Mutating a nanobody against the transcriptional regulator MntR

The target is MntR, a bacterial regulator of genes that control manganese levels. The binder is a nanobody, a single antibody domain with three binding loops, CDR1 to CDR3.

Target sequence: MNYISPNLEDYLEIIDRLISNGKPATVSAIARMMGISRPSVTQMVAKMIEFELVEHVPYGDVRLTETGREIARKVAERHRLLAQFLRDILGVPPETADMEACELEHSIGADTTARLAAFVQFVGASDSPPEWLERFWKYLETSEMPEFCKECKRLREMENTDG

Starting nanobody: DVQLQESGGGLVQAGGSLRLSCAASGSFLDLFVVGWWRQAPGKEREFVARIISGRHTSLADSVKGRFTISIDSAENTLALQMNRLKPEDTAVYYCFAFSDQDYWGQGTQVTVSS

Folding the sequences together gives this model.
Amino acid sequence: MNYISPNLEDYLEIIDRLISNGKPATVSAIARMMGISRPSVTQMVAKMIEFELVEHVPYGDVRLTETGREIARKVAERHRLLAQFLRDILGVPPETADMEACELEHSIGADTTARLAAFVQFVGASDSPPEWLERFWKYLETSEMPEFCKECKRLREMENTDG
Amino acid sequence: DVQLQESGGGLVQAGGSLRLSCAASGSFLDLFVVGWWRQAPGKEREFVARIISGRHTSLADSVKGRFTISIDSAENTLALQMNRLKPEDTAVYYCFAFSDQDYWGQGTQVTVSS
């Protein structure tokens, strides 16, 4: 959904990205990267200064405060985990996964986001994907619902009566 | 639009405690900045406490150690616990939120008698 102007967290992430790449975080650079007007960026920078998330430095640049940097890095980590869910679990193409992860994070609640991140970490804790996930990927590829073999499961349980 | 409604204000003796609550039409965890400001008669509105991104808490120096701000996600309320109240804490307290713009509640009066 193209519901909205970018939120405060998007600004912090963009500023962090500019600075991390050795580029000045000017109003113009932020506006260009976010595809919005310079007056909108100026207004949000003023709010971020008020909230002590960024500071003006001489000559029109902004820099992140300690708190601003902490938030920017947490936003980037949540984005990364959601993109990983879309890409590695749902099989979404990488560029689409990256773009839509940002929209998902800002469209769903904080609790839901945390649960998704936890799910990604849980599934990824093993060296190989769970069997149900491999069957899901096959279903996506073939459009054929896998056989849910209740009889096979029952037979395996009878044969594998070890502890 | 976010609508904010404060409750819990009133008259309290110095040294006492009071808990303010704020209800919102949307989830507080989805608001980027939530907090409390106050305005004493004849003074400008001043910052009291805020939570940024659901986690980063700041309090004004004048209330540190006495006030606590929190979000109750189950009840979707923003709370300000005020302990060891002083007469200089007397003010109208406003619930505040920011996402795309500033949102303010109507305010609740807190009066601390000596």

The site is mostly helical. It includes the target's nonpolar Leu8, Met44, Phe51, Leu53 and Ile71, along with acidic Glu9, Glu50, Glu52 and Glu70 and basic Lys47, Lys74 and Arg78. Residues are numbered sequentially along each chain, without an antibody numbering scheme.

Every structure and effect here is computed by a model, and no binding has been measured. Each mutant is made from, and compared with, the parent sequence, meaning the best design so far. Mutations are always in the nanobody.

What does F98K do? Phe98, in CDR3, rests against the target's Leu8, Met44, Lys47 and Phe51.

Prediction: Computed binding goes down sharply, and the model cannot place the mutant reliably. Lysine probably suits this spot poorly, since it brings a positive charge among nonpolar groups and near the target's Lys47.

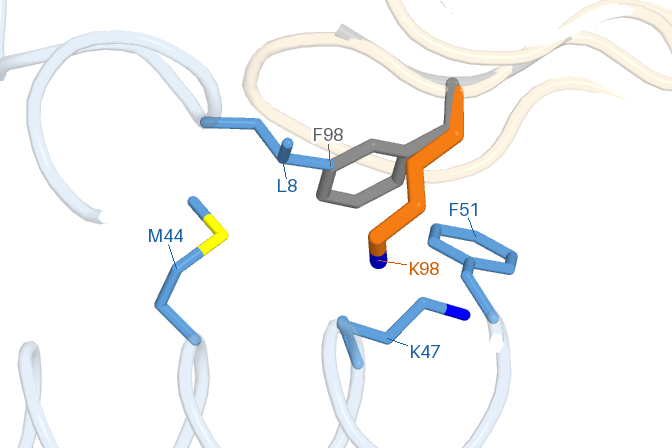
F98K overlaid on the parent's pose near target Leu8, Met44, Lys47 and Phe51, with the old side chain gray, the new one orange and target residues blue. Each close-up shows one of several predicted models, with close polar atoms joined by dashes; some don't hold up in repeat predictions, and the text doesn't count them.

How does I52E with S99G fare? Ile52, in CDR2, touches the target's Leu53 and Ile71, while Ser99, in CDR3, has no consistent partner.

Prediction: The mutant badly underperforms in silico, with no dependable pose. Burying an acid against nonpolar side chains is a plausible cause, though glycine may also loosen CDR3.

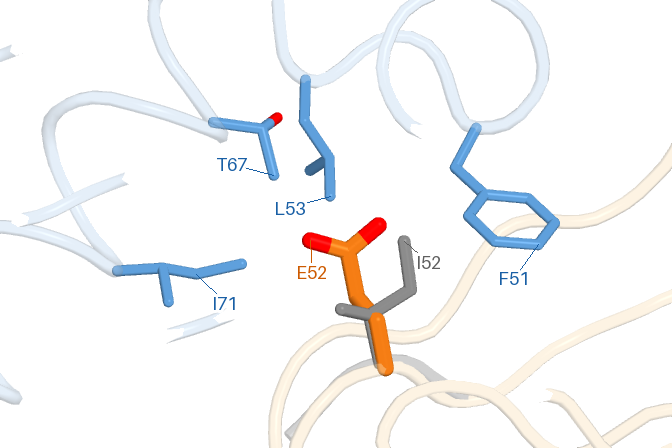
I52E overlaid on the parent's pose near target Phe51, Leu53, Thr67 and Ile71.

What happens with V33F and F96V together? Val33, in CDR1, and Phe96, in CDR3, both lie against the target's Phe51.

Prediction: Predicted affinity falls steeply, and the binding geometry becomes uncertain. Moving a ring from one position to the other may crowd Phe51 on one side and leave a gap on the other.

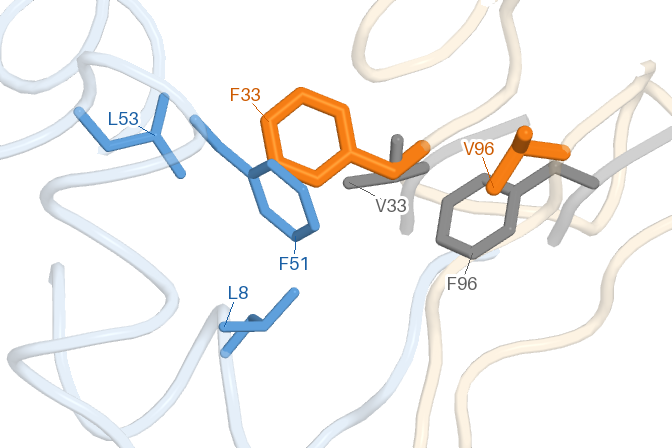
V33F and F96V with target Leu8, Phe51 and Leu53.

What about F96I with F98L? Both CDR3 rings meet the target's Phe51, and Phe98 also reaches Leu8, Met44 and Lys47.

Prediction: This mutant is far inferior by the score and has no convincing pose. Both replacements are hydrophobic, which suggests that ring size or flatness matters at one or both positions.

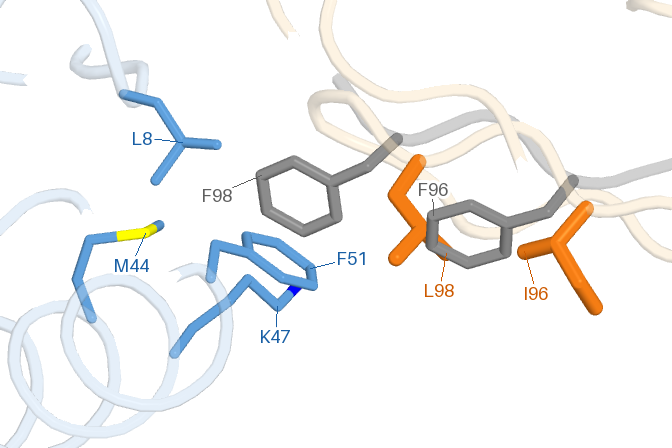
F96I and F98L with target Leu8, Met44, Lys47 and Phe51.

How do I52G and D102N affect the complex? Ile52 contacts the target's Leu53 and Ile71, and Asp102, in CDR3, forms a salt bridge with its Lys47.

Prediction: Computed binding goes down a long way, leaving the nanobody's position unresolved. Glycine removes a nonpolar side chain and asparagine removes a charge, and either loss could be responsible.

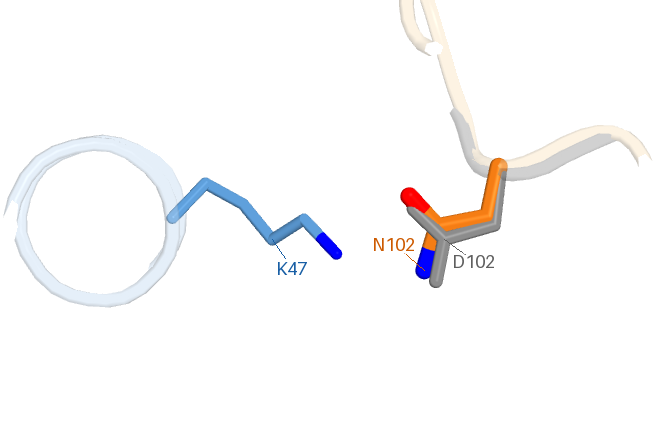
D102N overlaid on the parent's pose beside target Lys47.

What follows from R50Y with S53A, both in CDR2? Arg50 lies against the target's Phe51 and pairs with Glu52, while Ser53 hydrogen-bonds to its Glu9.

Prediction: Predicted affinity falls, and no trustworthy pose emerges. Tyrosine cannot make the salt bridge, nor alanine the side-chain hydrogen bond, so both mutations may contribute.

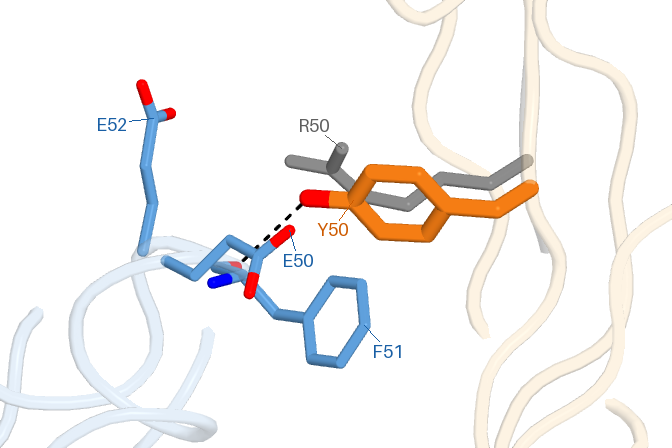
R50Y with target Glu50, Phe51 and Glu52.

What does S53K do alone? The serine it replaces makes the hydrogen bond to the target's Glu9.

Prediction: The mutant outperforms in silico and becomes the parent sequence. Lys53 forms a salt bridge with Glu9 and lies along both Glu9 and Ile71, while the nanobody's Ile52 trades contact with Ile71 for Phe51. The charge pair and longer reach apparently outweigh repulsion from the target's nearby Arg78.

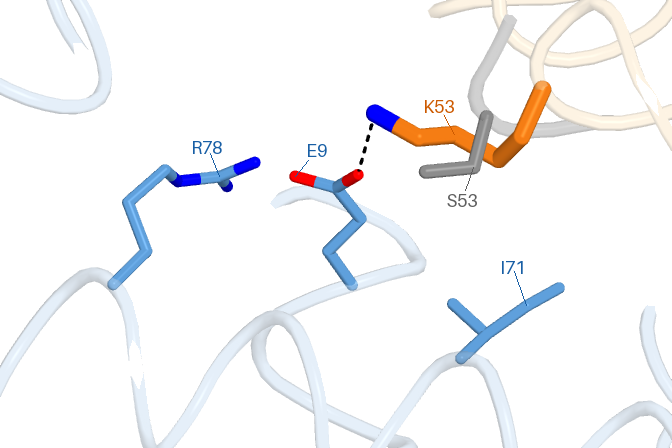
S53K with target Glu9, Ile71 and Arg78.

How does F32L with F98M compare? Phe32, in CDR1, now spans the target's Leu8, Glu9, Leu53 and Ile71, and Phe98 still meets Leu8, Met44, Lys47 and Phe51.

Prediction: Computed binding goes down heavily, without a credible pose. Flexible nonpolar chains may cover this surface less well than rings, though the two effects cannot be separated.

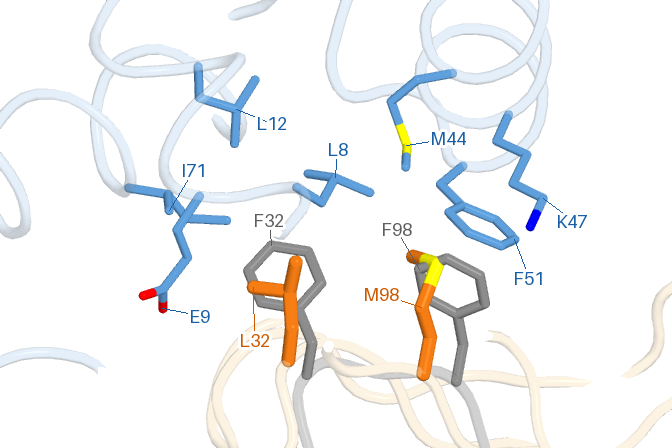
F32L and F98M with target residues including Leu8, Glu9, Met44, Phe51 and Ile71.

What is the effect of H56Y with F98Y? His56, in CDR2, sits against the target's Thr67, Glu70 and Ile71, and Phe98 against Leu8, Met44, Lys47 and Phe51.

Prediction: The pair is superior by the score, and both mutations are carried forward. Tyr56 keeps histidine's partners. Tyr98 keeps its ring on Leu8, Lys47 and Phe51 but loses Met44, and the nanobody's Ile52 leaves Phe51. These contacts do not explain the gain or show which tyrosine supplies it.

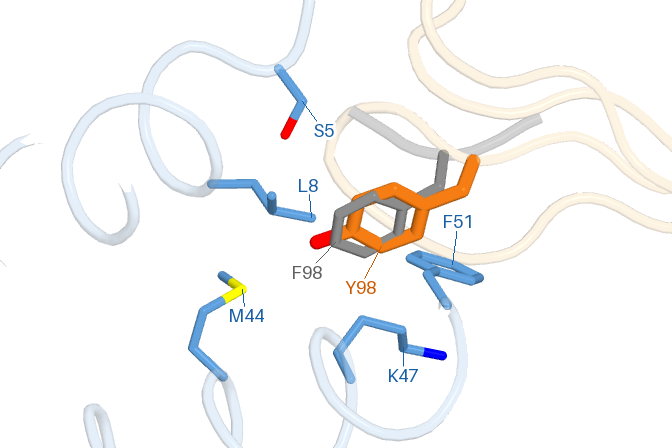
F98Y with target Ser5, Leu8, Met44, Lys47 and Phe51.

What happens with F32I and Y56N? Phe32 covers the target's Leu8, Glu9, Leu53 and Ile71, while Tyr56 covers Thr67, Glu70 and Ile71.

Prediction: Predicted affinity falls substantially. Ile32 touches only Asn7 and Leu8, and Asn56 keeps Thr67 and hydrogen-bonds to Glu70. Neither reaches Ile71, so lost nonpolar coverage probably outweighs the hydrogen bond.

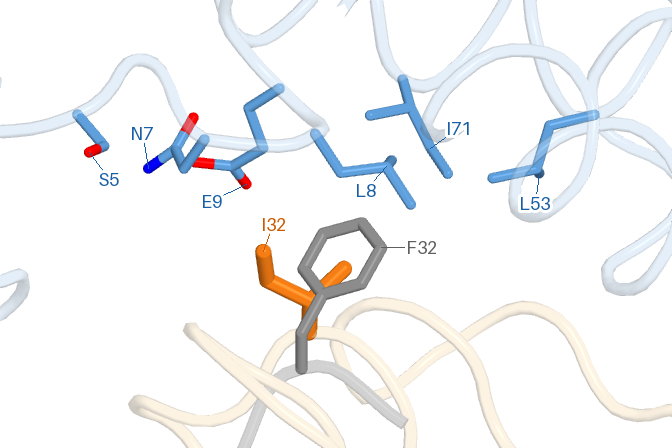
F32I with target residues including Asn7, Leu8, Glu9, Leu53 and Ile71.

What does D102E do? Asp102 is the salt-bridge partner of the target's Lys47.

Prediction: The mutant underperforms in silico by a wide margin. Glu102 retains the bridge, and the nanobody's Arg50 even gains a hydrogen bond to the backbone of target Phe51. However, the longer side chain brings its charge near the target's Glu50, and that repulsion may explain the drop.

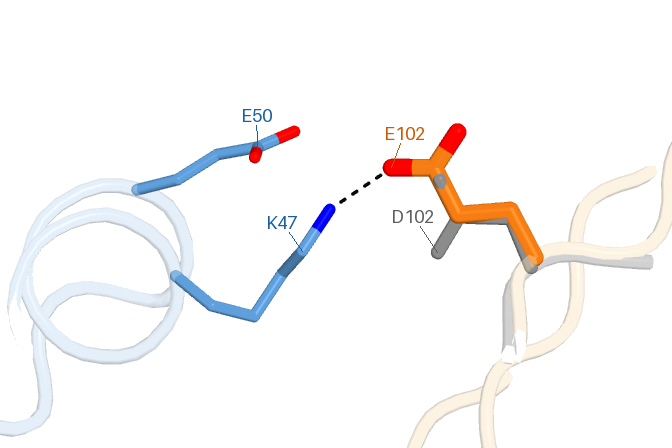
D102E with target Lys47 and Glu50.

How does S58E fare? Ser58, in CDR2, only grazes the target's Glu52.

Prediction: Computed binding goes down. Glu58 sits close to Glu52, and the two negative charges probably repel.

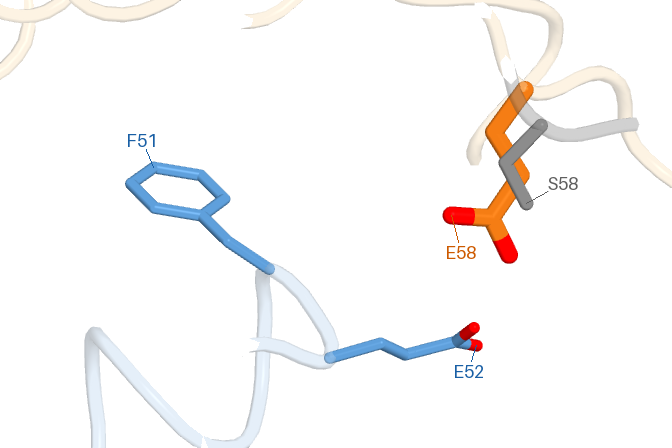
S58E with target Phe51 and Glu52.

What about F32K? The ring of Phe32 lies across the target's Leu8, Glu9, Leu53 and Ile71.

Prediction: The mutant is greatly inferior by the score, and its placement is unreliable. Lysine could in principle pair with Glu9, but this single mutation suggests that a broad nonpolar surface matters more here.

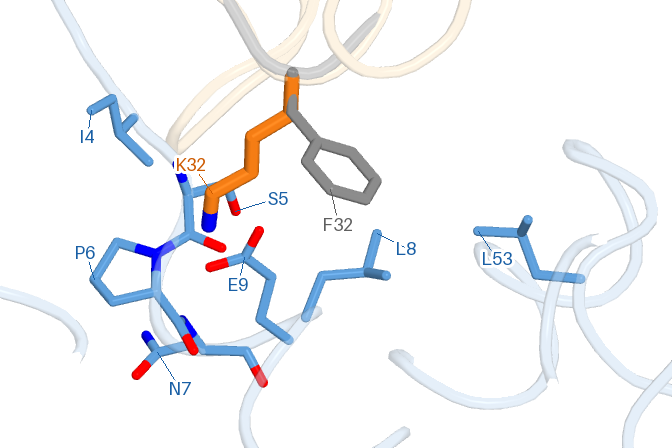
F32K overlaid on the parent's pose near target residues including Leu8, Glu9 and Leu53.

What does R50L change? Arg50 leans on the target's Phe51 and makes a salt bridge with Glu52.

Prediction: Predicted affinity falls markedly, and the model settles on no clear pose. Leucine, like tyrosine earlier, offers nonpolar surface without positive charge, so the pairing with Glu52 is probably important.

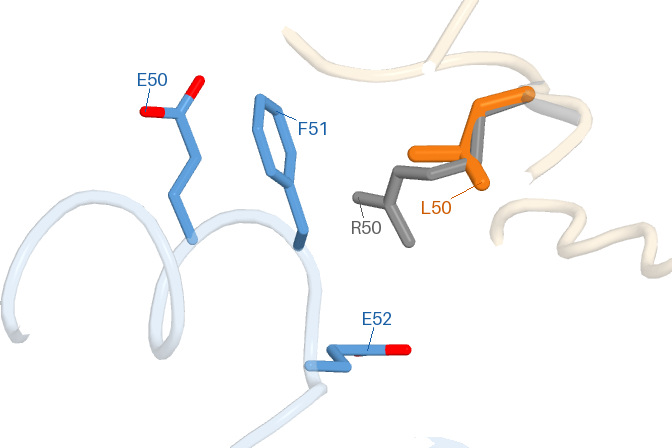
R50L overlaid on the parent's pose near target Glu50, Phe51 and Glu52.

How do V33A and S58K act together? Val33 touches the target's Phe51, and Ser58 just brushes Glu52.

Prediction: Computed binding goes up, making this the new parent sequence. Lys58 lies against Glu52 and forms a salt bridge with it, while Ala33 still touches Phe51. The nanobody's Phe32 and Ile52 also gain contact with Phe51, Arg50 hydrogen-bonds to its backbone, and Ile52 releases Leu53. The charge pair fits the opposite result with S58E, but alanine may also help by letting its neighbors close in.

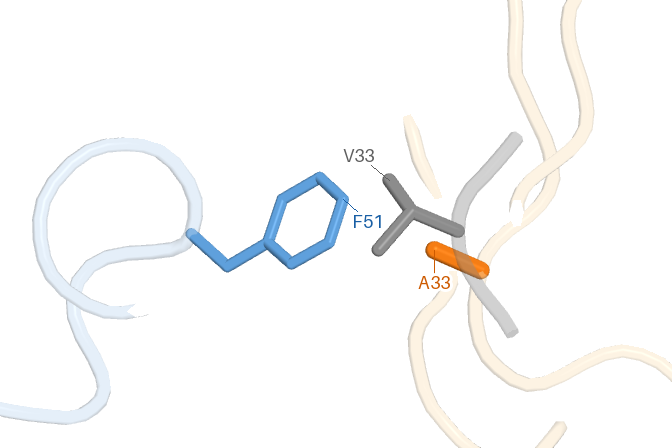
V33A beside target Phe51.

What results from G54N with S99V? Neither Gly54, in CDR2, nor Ser99, in CDR3, has a lasting contact with the target.

Prediction: Predicted affinity is essentially unchanged, and the parent sequence stays. The new side chains find no regular partners either, which probably explains the small effect.

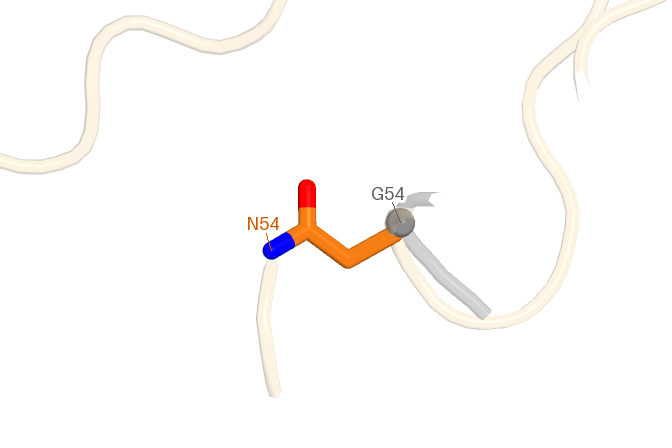
G54N, with no target residue near enough to be drawn.

The best design overall carries V33A, S53K, H56Y, S58K and F98Y. It far outperforms the starting nanobody in silico, although its interface is modelled with only moderate confidence.

Final nanobody: DVQLQESGGGLVQAGGSLRLSCAASGSFLDLFAVGWWRQAPGKEREFVARIIKGRYTKLADSVKGRFTISIDSAENTLALQMNRLKPEDTAVYYCFAYSDQDYWGQGTQVTVSS

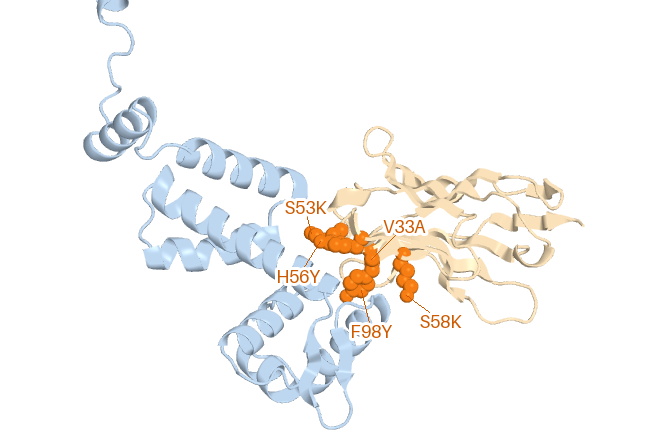
The whole final complex, with the target pale blue, the nanobody pale orange and side chains that differ from the start as orange spheres.

The predictions favor a binder that surrounds the target's Phe51 and covers neighboring Leu8, Leu53 and Ile71. Phenylalanine at nanobody positions 32 and 96, phenylalanine or tyrosine at 98, isoleucine at 52 and a small residue at 33 fill this role. Tyrosine at 56 extends the interface over the target's Thr67, Glu70 and Ile71, with a hydrogen bond to Glu70 in the final model. The evidence for positions 33, 52, 56 and 96 comes only from paired mutations.

Around this core, the predictions favor complementary charges: Arg50 and Lys58 for the target's Glu52, Lys53 for its Glu9, and the short Asp102 for its Lys47. They disfavor replacing the rings at 32 or 98 with lysine or aliphatic chains, removing the charge at 50, and placing an acid at 58 or a longer acid at 102.